# Reading an antibody interface on a bacterial polyketide cyclase/dehydrase

The target is a bacterial polyketide cyclase/dehydrase, or possibly one domain of it: MTLSHISHTLPYSIERIWDTVTDLERFAWRSDIKEIKILDEHNFIEVTKNGTETHFHTIRLVAYNILEFDLNNESIEGHWIGSFRQQGHETLVDFTENVIAKKWFLKPLLAPYLKRQQKQYLKDLQHELERNSSI

The starting binder is an antibody Fv: VH: QVQLKQSGPGLVAPSQSLSITCTVSGFSRTDYVVSWVRQPPGKGLEWLGVILNEENRAYNSALKSRLTISKDNSKSQVFLKMNSLQSEDTARYYCASRYLILAHKKYWGQGTSVTVSA VL: DVLMTQSPLSLPVSLGDQASISCRSSQSLIDDFGDNQLEWYLQKPGQSPKLLIYKASNRASGVPNRFSGSGSGTDFTLKISRVEAEDLGVYYCFQDLYEQFTFGGGTKLEIK

The predicted pose of the binder on its target:
């Protein structure tokens, strides 16, 4: 089991952050994603620009509070949870991944890989929110 | 586009050491795994070892005492060193890579022909 | 170490024939997630090996559908439904489930 966690306070409303994060059709703000294939109400596949397909199964979706998935791809199986909390004019976001490597030789690289992915996601999110912040 | 370019000597005297460099381009980060594989003339493929990062590697157990695989992330290079070469070590040496996550896209160098002449 | 045994060692064919290549492993290649971790490679004359099949039955990107892989556990088969000239070369099975990664001895597909 490999755990990766990131927490950050963003100077934007919880509504803007939640609407951005949960929109499976408008994902252009994600620098690593080529396509999202919506399968049904609880299942979608993210396709990265290099071709990695990760299946996400929605466990919880509690508006403006919790977003939680199981995830699976060629090399890992795992769990993702995002929590959101309004703090005055700011929003605390908290993203946690917990994954298992499917091959023994991947284990040493997994934690730094997950951390880089979390940082990129947050950077992309912040850039998208800044682009529209004047309103 | 991912490319693996190999460099190193083609002719090596017995008991000398072999050093081959694999220069990796087209990966956006250090999220790749590199193996070394050799092929004696007219024979099959033999795995030599794998490197994940500077702290984690594995070697073919029969050759382990003579092998060192290392990596320089700042230059995007992976190195194979093999000591005490004998005529049986004459082969074409390949580096091969994959992404950390995307396992089924594999990339191979063109290979380095190494002859150990008596 | 896992022993990977291929047969036949040489397979002469005519263009258009079906070809079948066998690989047996000394240990099960089924991983903890239920997948068969067996790969097939083709090495054409003068070229580096190229991945054809992963997880025993999945074709790699750009591999024609005349190639199919099957089998489970310790017994695996690669089939070519209609051999073309570009298919000639040496086929290798490969496993990386166990620490000592292992290739099969190879099967040479050649014109009779």
């Amino acid at each position: 089991m490999t755990l990766s966690h990131i927490s950050h306070t963003l100077p934007y409303s919880i509504e803007r952050i939640w609407d951005t994060v949960t929109d499976l059709e408008r994902f252009a703000w994600r620098s690593d994603i080529k396509e999202i294939k919506i399968l049904d109400e609880h299942n979608f596949i993210e396709v990265t620009k290099n071709g990695t397909e990760t299946h996400f199964h929605t466990i919880r979706l509690v508006a403006y509070n919790i977003l939680e998935f199981d995830l699976n791809n060629e090399s890992i199986e795992g769990h993702w949870i995002g929590s959101f909390r309004q703090q005055g004019h700011e929003t605390l976001v908290d993203f946690t991944e917990n994954v298992i490597a499917k091959k023994w030789f991947l284990k040493p690289l997994l934690a730094p890989y997950l951390k880089r992915q979390q940082k990129q996601y947050l950077k992309d999110l912040q850039h998208e929110l800044e682009r529209n912040s004047s309103i | 586009q991912v490319q693996l370019k190999q460099s190193g000597p083609g002719l090596v005297a017995p008991s000398q050491s072999l050093s081959i460099t694999c220069t990796v381009s087209g990966f956006s980060r250090t999220d790749y795994v590199v193996s070394w594989v050799r092929q004696p003339p007219g024979k099959g493929l033999e795995w030599l070892g794998v490197i994940l990062n500077e702290e984690n590697r594995a070697y073919n157990s029969a050759l382990k005492s003579r092998l060192t695989i290392s990596k320089d992330n700042s230059k995007s290079q992976v190195f194979l060193k093999m000591n005490s070469l004998q005529s049986e070590d004459t082969a074409r040496y390949y580096c091969a890579s994959r992404y950390l996550i995307l396992a089924h896209k594999k990339y191979w160098g063109q290979g380095t022909s190494v002859t150990v002449s008596a | 170490d896992v022993l990977m045994t291929q047969s036949p060692l040489s397979l002469p064919v005519s263009l258009g024939d079906q070809a079948s290549i066998s690989c047996r492993s000394s240990q099960s290649l089924i991983d903890d997630f239920g997948d068969n971790q067996l790969e097939w490679y083709l090495q054409k004359p003068g070229q580096s090996p190229k991945l054809l099949i992963y997880k025993a039955s999945n074709r790699a990107s750009g591999v024609p559908n005349r190639f199919s892989g099957s089998g489970s556990g310790t017994d695996f088969t690669l089939k070519i439904s209609r051999v073309e000239a570009e298919d000639l070369g040496v086929y290798y099975c490969f496993q990386d489930l166990y620490e000592q990664f292992t290739f099969g001895g190879g099967t040479k597909l050649e014109i009779k």

The site combines a helical stretch of the target, including Trp104, Phe105, Leu109 and Tyr113, with loops carrying Asn50, Glu74, Ser75 and Lys103 and neighboring strand residues such as Thr52. Every structure here, and every gain, loss or tie in binding, is a computational estimate rather than a measurement.

Numbering runs sequentially along each chain. Antibody residues are marked heavy-chain or light-chain, and the rest belong to the target. Each variant is built on, and compared with, the best design so far, called the working design.

## Heavy-chain Leu52Met

The heavy-chain Leu52Met variant is predicted to gain affinity. In CDR-H2, leucine lies against the target's Phe105 and Leu109, whereas methionine touches Trp104, Phe105 and Pro108. Its longer, flexible side chain may fit this hydrophobic surface better, though contacts shift elsewhere too, including a new hydrogen bond from light-chain Asp96 to Trp104 that involves the backbone. The substitution joins the working design.

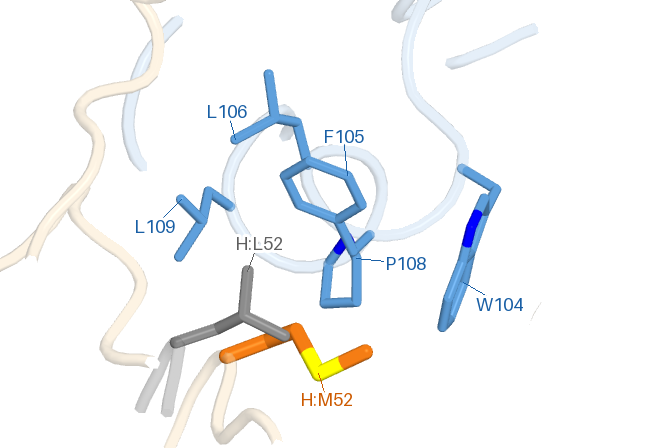
Heavy-chain Leu52Met near Trp104, Phe105, Pro108 and Leu109, with the old side chain gray, the new one orange and target residues blue. Only one of the repeated predictions is pictured each time, with dashes for its possible hydrogen bonds; the text follows the consensus of the predictions, so the two can differ.

## Light-chain Tyr54Trp

The light-chain Tyr54Trp variant is expected to bind about as well as the working design. This framework tyrosine only grazes the target's Glu74, while tryptophan rests against it. Extra aromatic surface beside a charged residue seems to offer little, and tyrosine stays.

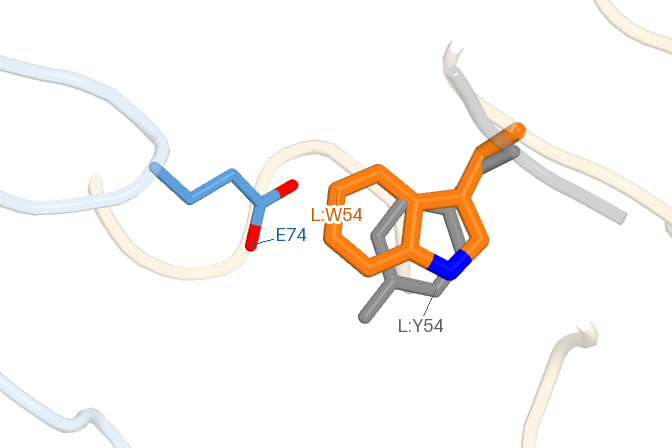
Light-chain Tyr54Trp beside the target's Glu74.

## Heavy-chain Ala103Arg

If the heavy chain takes on Ala103Arg, engagement with the target is predicted to be severely impaired. This CDR-H3 alanine sits against Glu74, but with arginine the complex has no reliable pose. An acidic neighbor might seem inviting, yet the target's Lys103 is also close, so crowding or charge repulsion could be responsible. Alanine is kept.

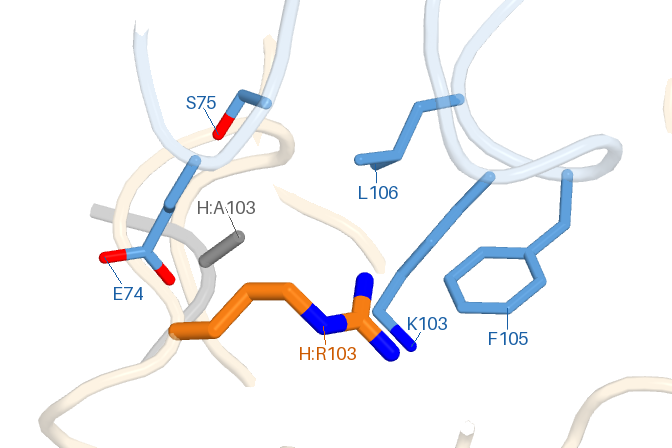
Heavy-chain Ala103Arg, overlaid on the earlier pose, near Glu74, Ser75 and Lys103.

## Light-chain Asp96Lys

Asp96Lys on the light chain sends predicted binding sharply down. In CDR-L3, the aspartate forms a salt bridge with the target's Lys103, makes a backbone hydrogen bond with Trp104 and touches Phe105. With lysine, the antibody adopts a different pose and this position merely brushes Phe105. Replacing an attractive charge pair with a repulsive one is the probable cause, and the variant is dropped.

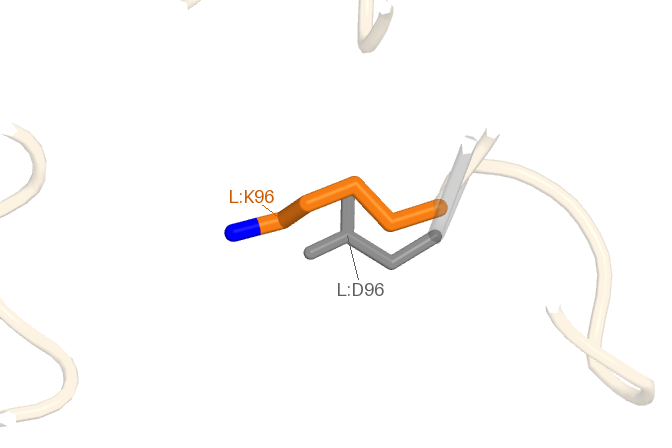
Light-chain Asp96Lys, with the earlier binder superposed on the variant's pose and no target residue close enough to draw.

## Light-chain Phe33Gln

The light-chain Phe33Gln variant is expected to keep its affinity. The CDR-L1 phenylalanine lies across the target's Glu77, Ile100 and Lys102, while glutamine only skims Glu77 and Lys102. The ring's contacts appear dispensable, although new CDR-H3 contacts with Ser75 and Lys103 may compensate. The working design is unchanged.

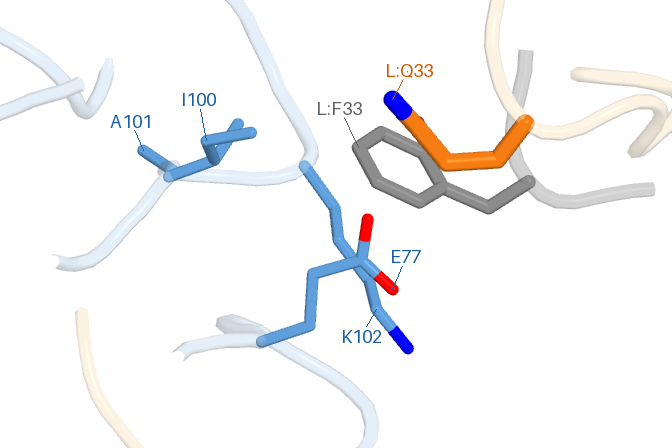
Light-chain Phe33Gln near Glu77, Ile100 and Lys102.

## Heavy-chain Leu102Ala

The heavy-chain Leu102Ala variant is predicted to bind on a par with the working design. Leucine, in CDR-H3, leans on the target's Asn50, and alanine makes only glancing contact with Thr52, Glu74 and Ser75. A large hydrophobic group apparently adds little on this polar surface, but trimming it brings no gain, so leucine remains.

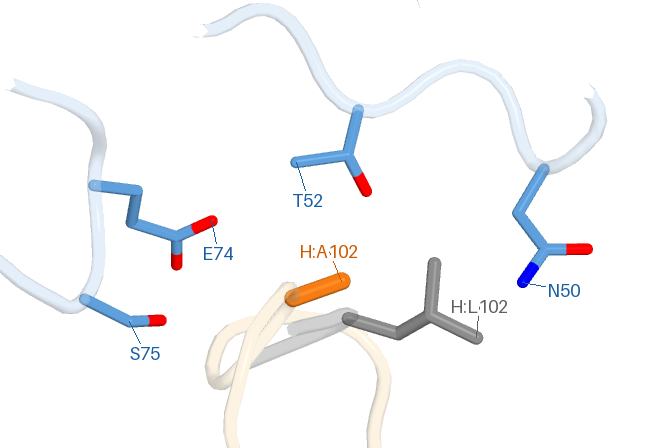
Heavy-chain Leu102Ala among Asn50, Thr52, Glu74 and Ser75.

## Heavy-chain Arg29Glu

With heavy-chain Arg29Glu, engagement is expected to be preserved. The CDR-H1 arginine hydrogen-bonds to the target's Gln117 but sits near the like-charged Arg116. Glutamate forms no lasting contact, not even a salt bridge to Arg116. Lost bonding and relieved repulsion may cancel, or both may be minor. The substitution is not adopted.

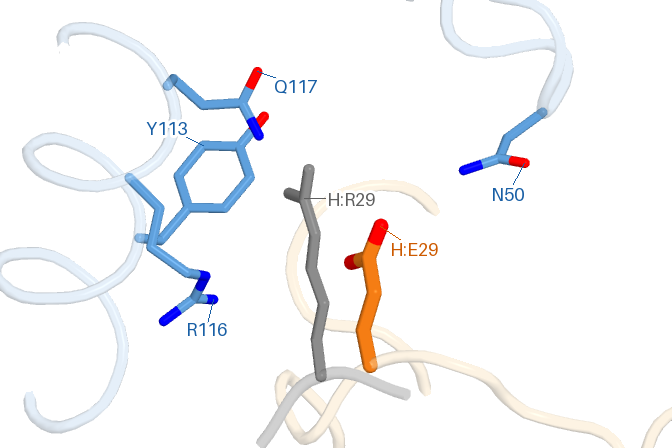
Heavy-chain Arg29Glu near Tyr113, Arg116 and Gln117.

## Heavy-chain Leu102Ser

Leu102Ser on the heavy chain leaves predicted binding flat. Serine trades leucine's contact with Asn50 for a hydrogen bond to Thr52. Because that bond replaces bonds to water, its net value may be small. As with alanine, the position looks tolerant, and leucine stays.

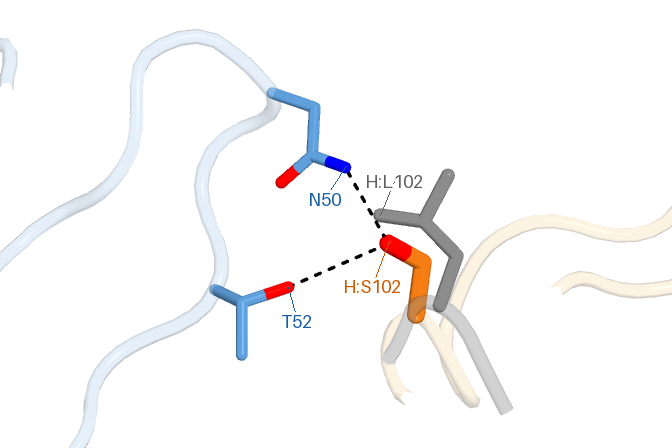
Heavy-chain Leu102Ser beside Asn50 and Thr52.

## Heavy-chain Arg29Ile and Leu100Met

The variant combining heavy-chain Arg29Ile and Leu100Met is predicted to keep its affinity. Isoleucine, like glutamate before it, makes no steady contact with the target. In CDR-H3, methionine retains leucine's backbone hydrogen bond to Ser75 and its contacts with Leu109, Leu110 and Tyr113, but loses Leu106. Either hydrophobic side chain seems acceptable against this helix, though the pairing could mask offsetting effects. Neither substitution is kept.

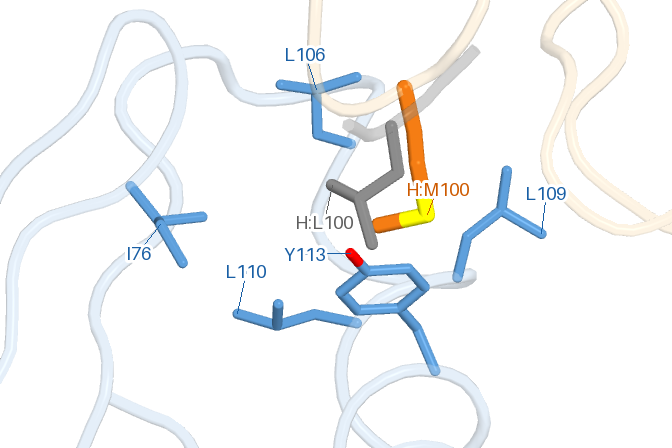
Heavy-chain Leu100Met near Leu106, Leu109, Leu110 and Tyr113.

## Heavy-chain Ile101Gln

The heavy-chain Ile101Gln variant is predicted to bind more tightly than the working design. Both CDR-H3 residues make a backbone hydrogen bond with the target's Thr52 and touch Tyr113, and nearby heavy-chain Ala103 now meets Ser75. These contacts do not clearly explain the gain, though a slender polar side chain may suit the partly polar surroundings. Glutamine is carried forward.

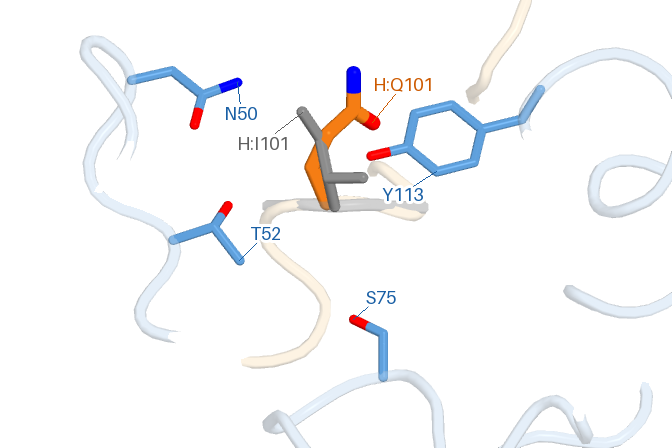
Heavy-chain Ile101Gln near Asn50, Thr52, Ser75 and Tyr113.

## Light-chain Glu99Arg

If the light chain takes on Glu99Arg, engagement is expected to be badly weakened. The CDR-L3 glutamate rests against the target's Trp104, and with arginine no dependable pose emerges. No salt bridge is lost, so the contacts leave the size of the drop unexplained. Added positive charge facing the target's Lys102 and Lys103 region is one possibility. Glutamate stays.

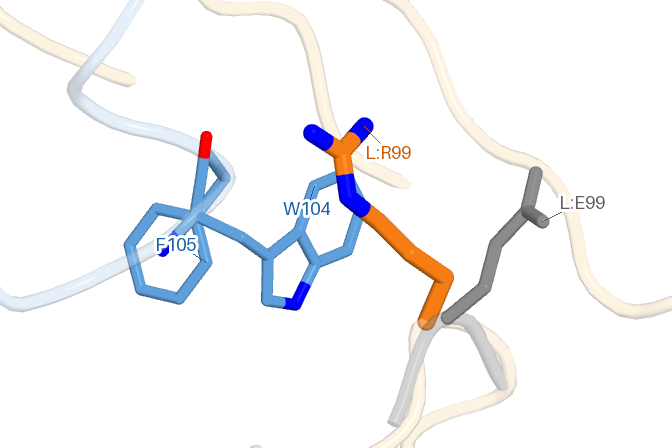
Light-chain Glu99Arg, overlaid on the earlier pose, beside Trp104 and Phe105.

## Light-chain Phe33Leu and Asp96Trp

Phe33Leu with Asp96Trp on the light chain takes predicted binding far below the working design. The pose changes, with leucine meeting the target's Tyr113 instead of Glu77, Ile100 and Lys102. Tryptophan touches Phe105 but lacks aspartate's salt bridge to Lys103 and hydrogen bond with Trp104. Neither substitution is tested alone, but the earlier single variants make the loss of aspartate the stronger suspect. Both are discarded.

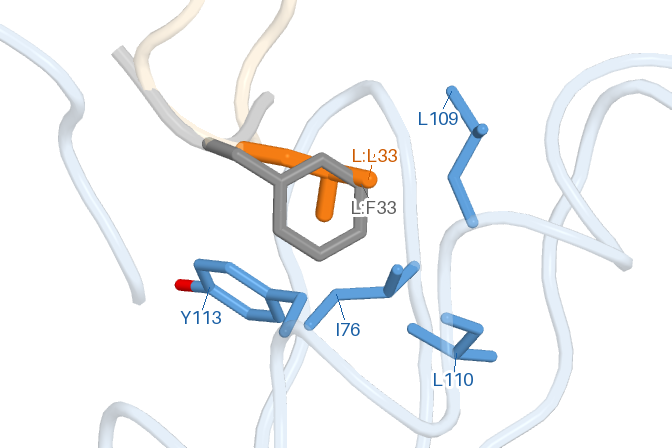
Light-chain Phe33Leu near Ile76, Leu109, Leu110 and Tyr113, with the earlier binder superposed on the variant's pose.

## Heavy-chain Gln101Tyr

The heavy-chain Gln101Tyr variant is expected to lose affinity. Tyrosine presses against the target's Thr52, Ile76 and Tyr113, but the backbone hydrogen bond with Thr52 disappears, as does heavy-chain Ala103's contact with Ser75. The ring, bulkier than isoleucine or glutamine, may keep the loop from seating well. Glutamine is retained.

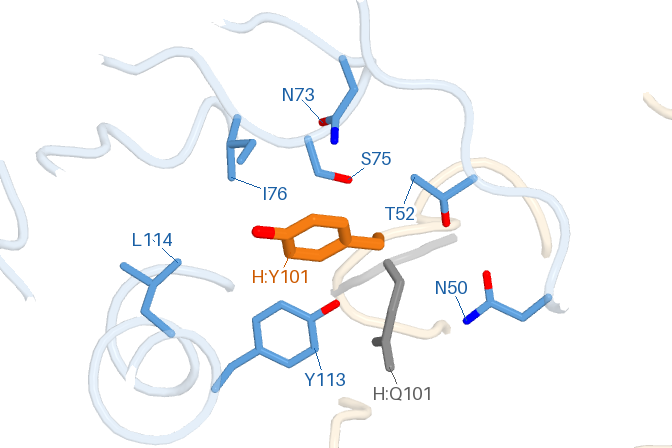
Heavy-chain Gln101Tyr near Thr52, Ser75, Ile76 and Tyr113.

## Heavy-chain Ala103Pro and His104Tyr

The variant with heavy-chain Ala103Pro and His104Tyr is predicted to bind more strongly than the working design. Alanine touches the target's Ser75, while proline also reaches Glu74 and Lys103. Tyrosine gives up histidine's hydrogen bonds to Glu74 but lies against both Glu74 and Lys103, and light-chain Lys55 gains a salt bridge to Glu74.

Proline, compact and uncharged unlike the earlier arginine, may stiffen CDR-H3, while tyrosine offers a broad face to the target's side chains. The credit cannot be divided, and both enter the working design.

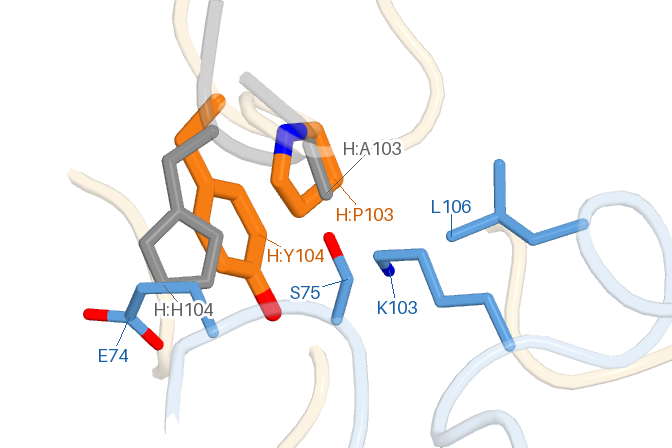
Heavy-chain Ala103Pro and His104Tyr near Glu74, Ser75 and Lys103.

## Heavy-chain Ser28His and light-chain Phe101Trp

With heavy-chain Ser28His and light-chain Phe101Trp, engagement is expected to be maintained. In CDR-H1, serine has no stable contact, whereas histidine touches and hydrogen-bonds to the target's Arg116. In CDR-L3, tryptophan meets Trp104 and Phe105 just as phenylalanine does. The added contact and larger ring together bring no evident benefit, so neither is adopted.

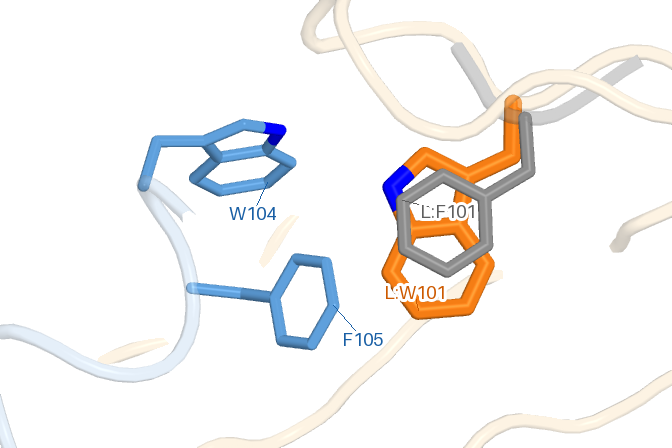
Light-chain Phe101Trp beside Trp104 and Phe105.

## Light-chain Glu99Arg

Glu99Arg on the light chain, now tried with the remodelled CDR-H3, again drives predicted binding steeply down. The pose shifts and arginine fails to hold glutamate's contact with Trp104. Heavy-chain Ala58, Leu100 and Leu102 also lose touch with Trp104, Leu110 and Thr52, respectively. The repeat suggests that arginine here disturbs how the whole antibody sits, and glutamate is kept.

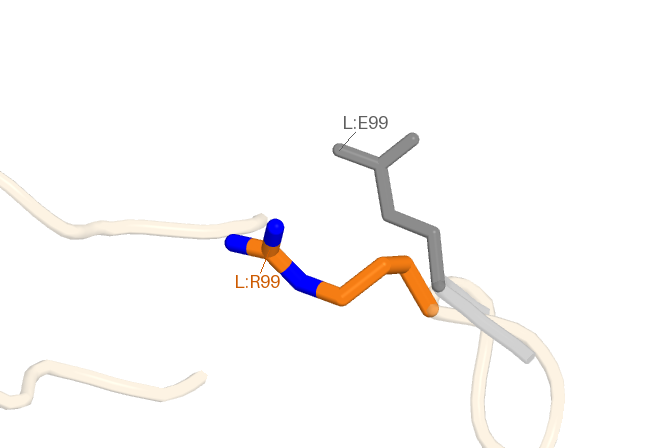
Light-chain Glu99Arg, with the earlier binder superposed on the variant's pose and no target residue near enough to show.

## The resulting design

The best design overall carries heavy-chain Leu52Met, Ile101Gln, Ala103Pro and His104Tyr with the original light chain. It is predicted to bind far better than the start, and its interface is modelled with confidence.

Its sequence is: VH: QVQLKQSGPGLVAPSQSLSITCTVSGFSRTDYVVSWVRQPPGKGLEWLGVIMNEENRAYNSALKSRLTISKDNSKSQVFLKMNSLQSEDTARYYCASRYLQLPYKKYWGQGTSVTVSA VL: DVLMTQSPLSLPVSLGDQASISCRSSQSLIDDFGDNQLEWYLQKPGQSPKLLIYKASNRASGVPNRFSGSGSGTDFTLKISRVEAEDLGVYYCFQDLYEQFTFGGGTKLEIK

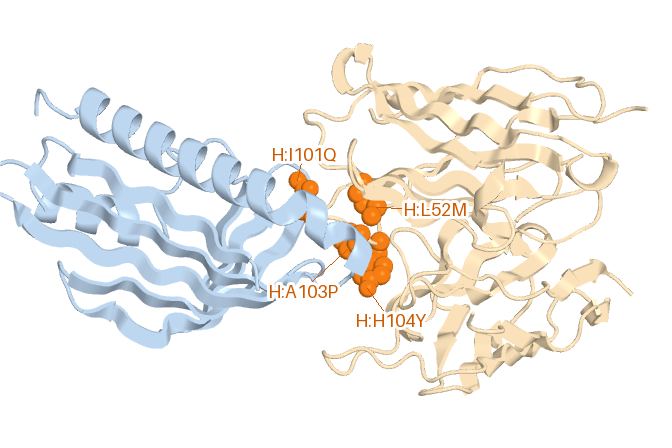
The whole final complex, with the target pale blue, the binder pale orange and side chains that differ from the start as orange spheres.

## What this target wants from a binder

The predictions favor hydrophobic cover for the target's helical stretch. Heavy-chain Met52 lies on Phe105 and Pro108, an aromatic ring at light-chain 101 meets Trp104 and Phe105, and heavy-chain Leu100 covers Leu109, Leu110 and Tyr113 while making a backbone hydrogen bond with Ser75.

On the polar side, they favor glutamine at heavy-chain 101 beside Thr52, and heavy-chain Pro103 with Tyr104 against Glu74 and Lys103. They also favor keeping light-chain Asp96, which pairs with Lys103, and light-chain Glu99 beside Trp104. Heavy-chain positions 29 and 102 and light-chain positions 33 and 54 look more forgiving, with no predicted gain from the replacements tried.

The changes the predictions argue against are positive charge at light-chain 96 or 99, arginine at heavy-chain 103, tyrosine at heavy-chain 101 and probably any loss of the aspartate that faces Lys103.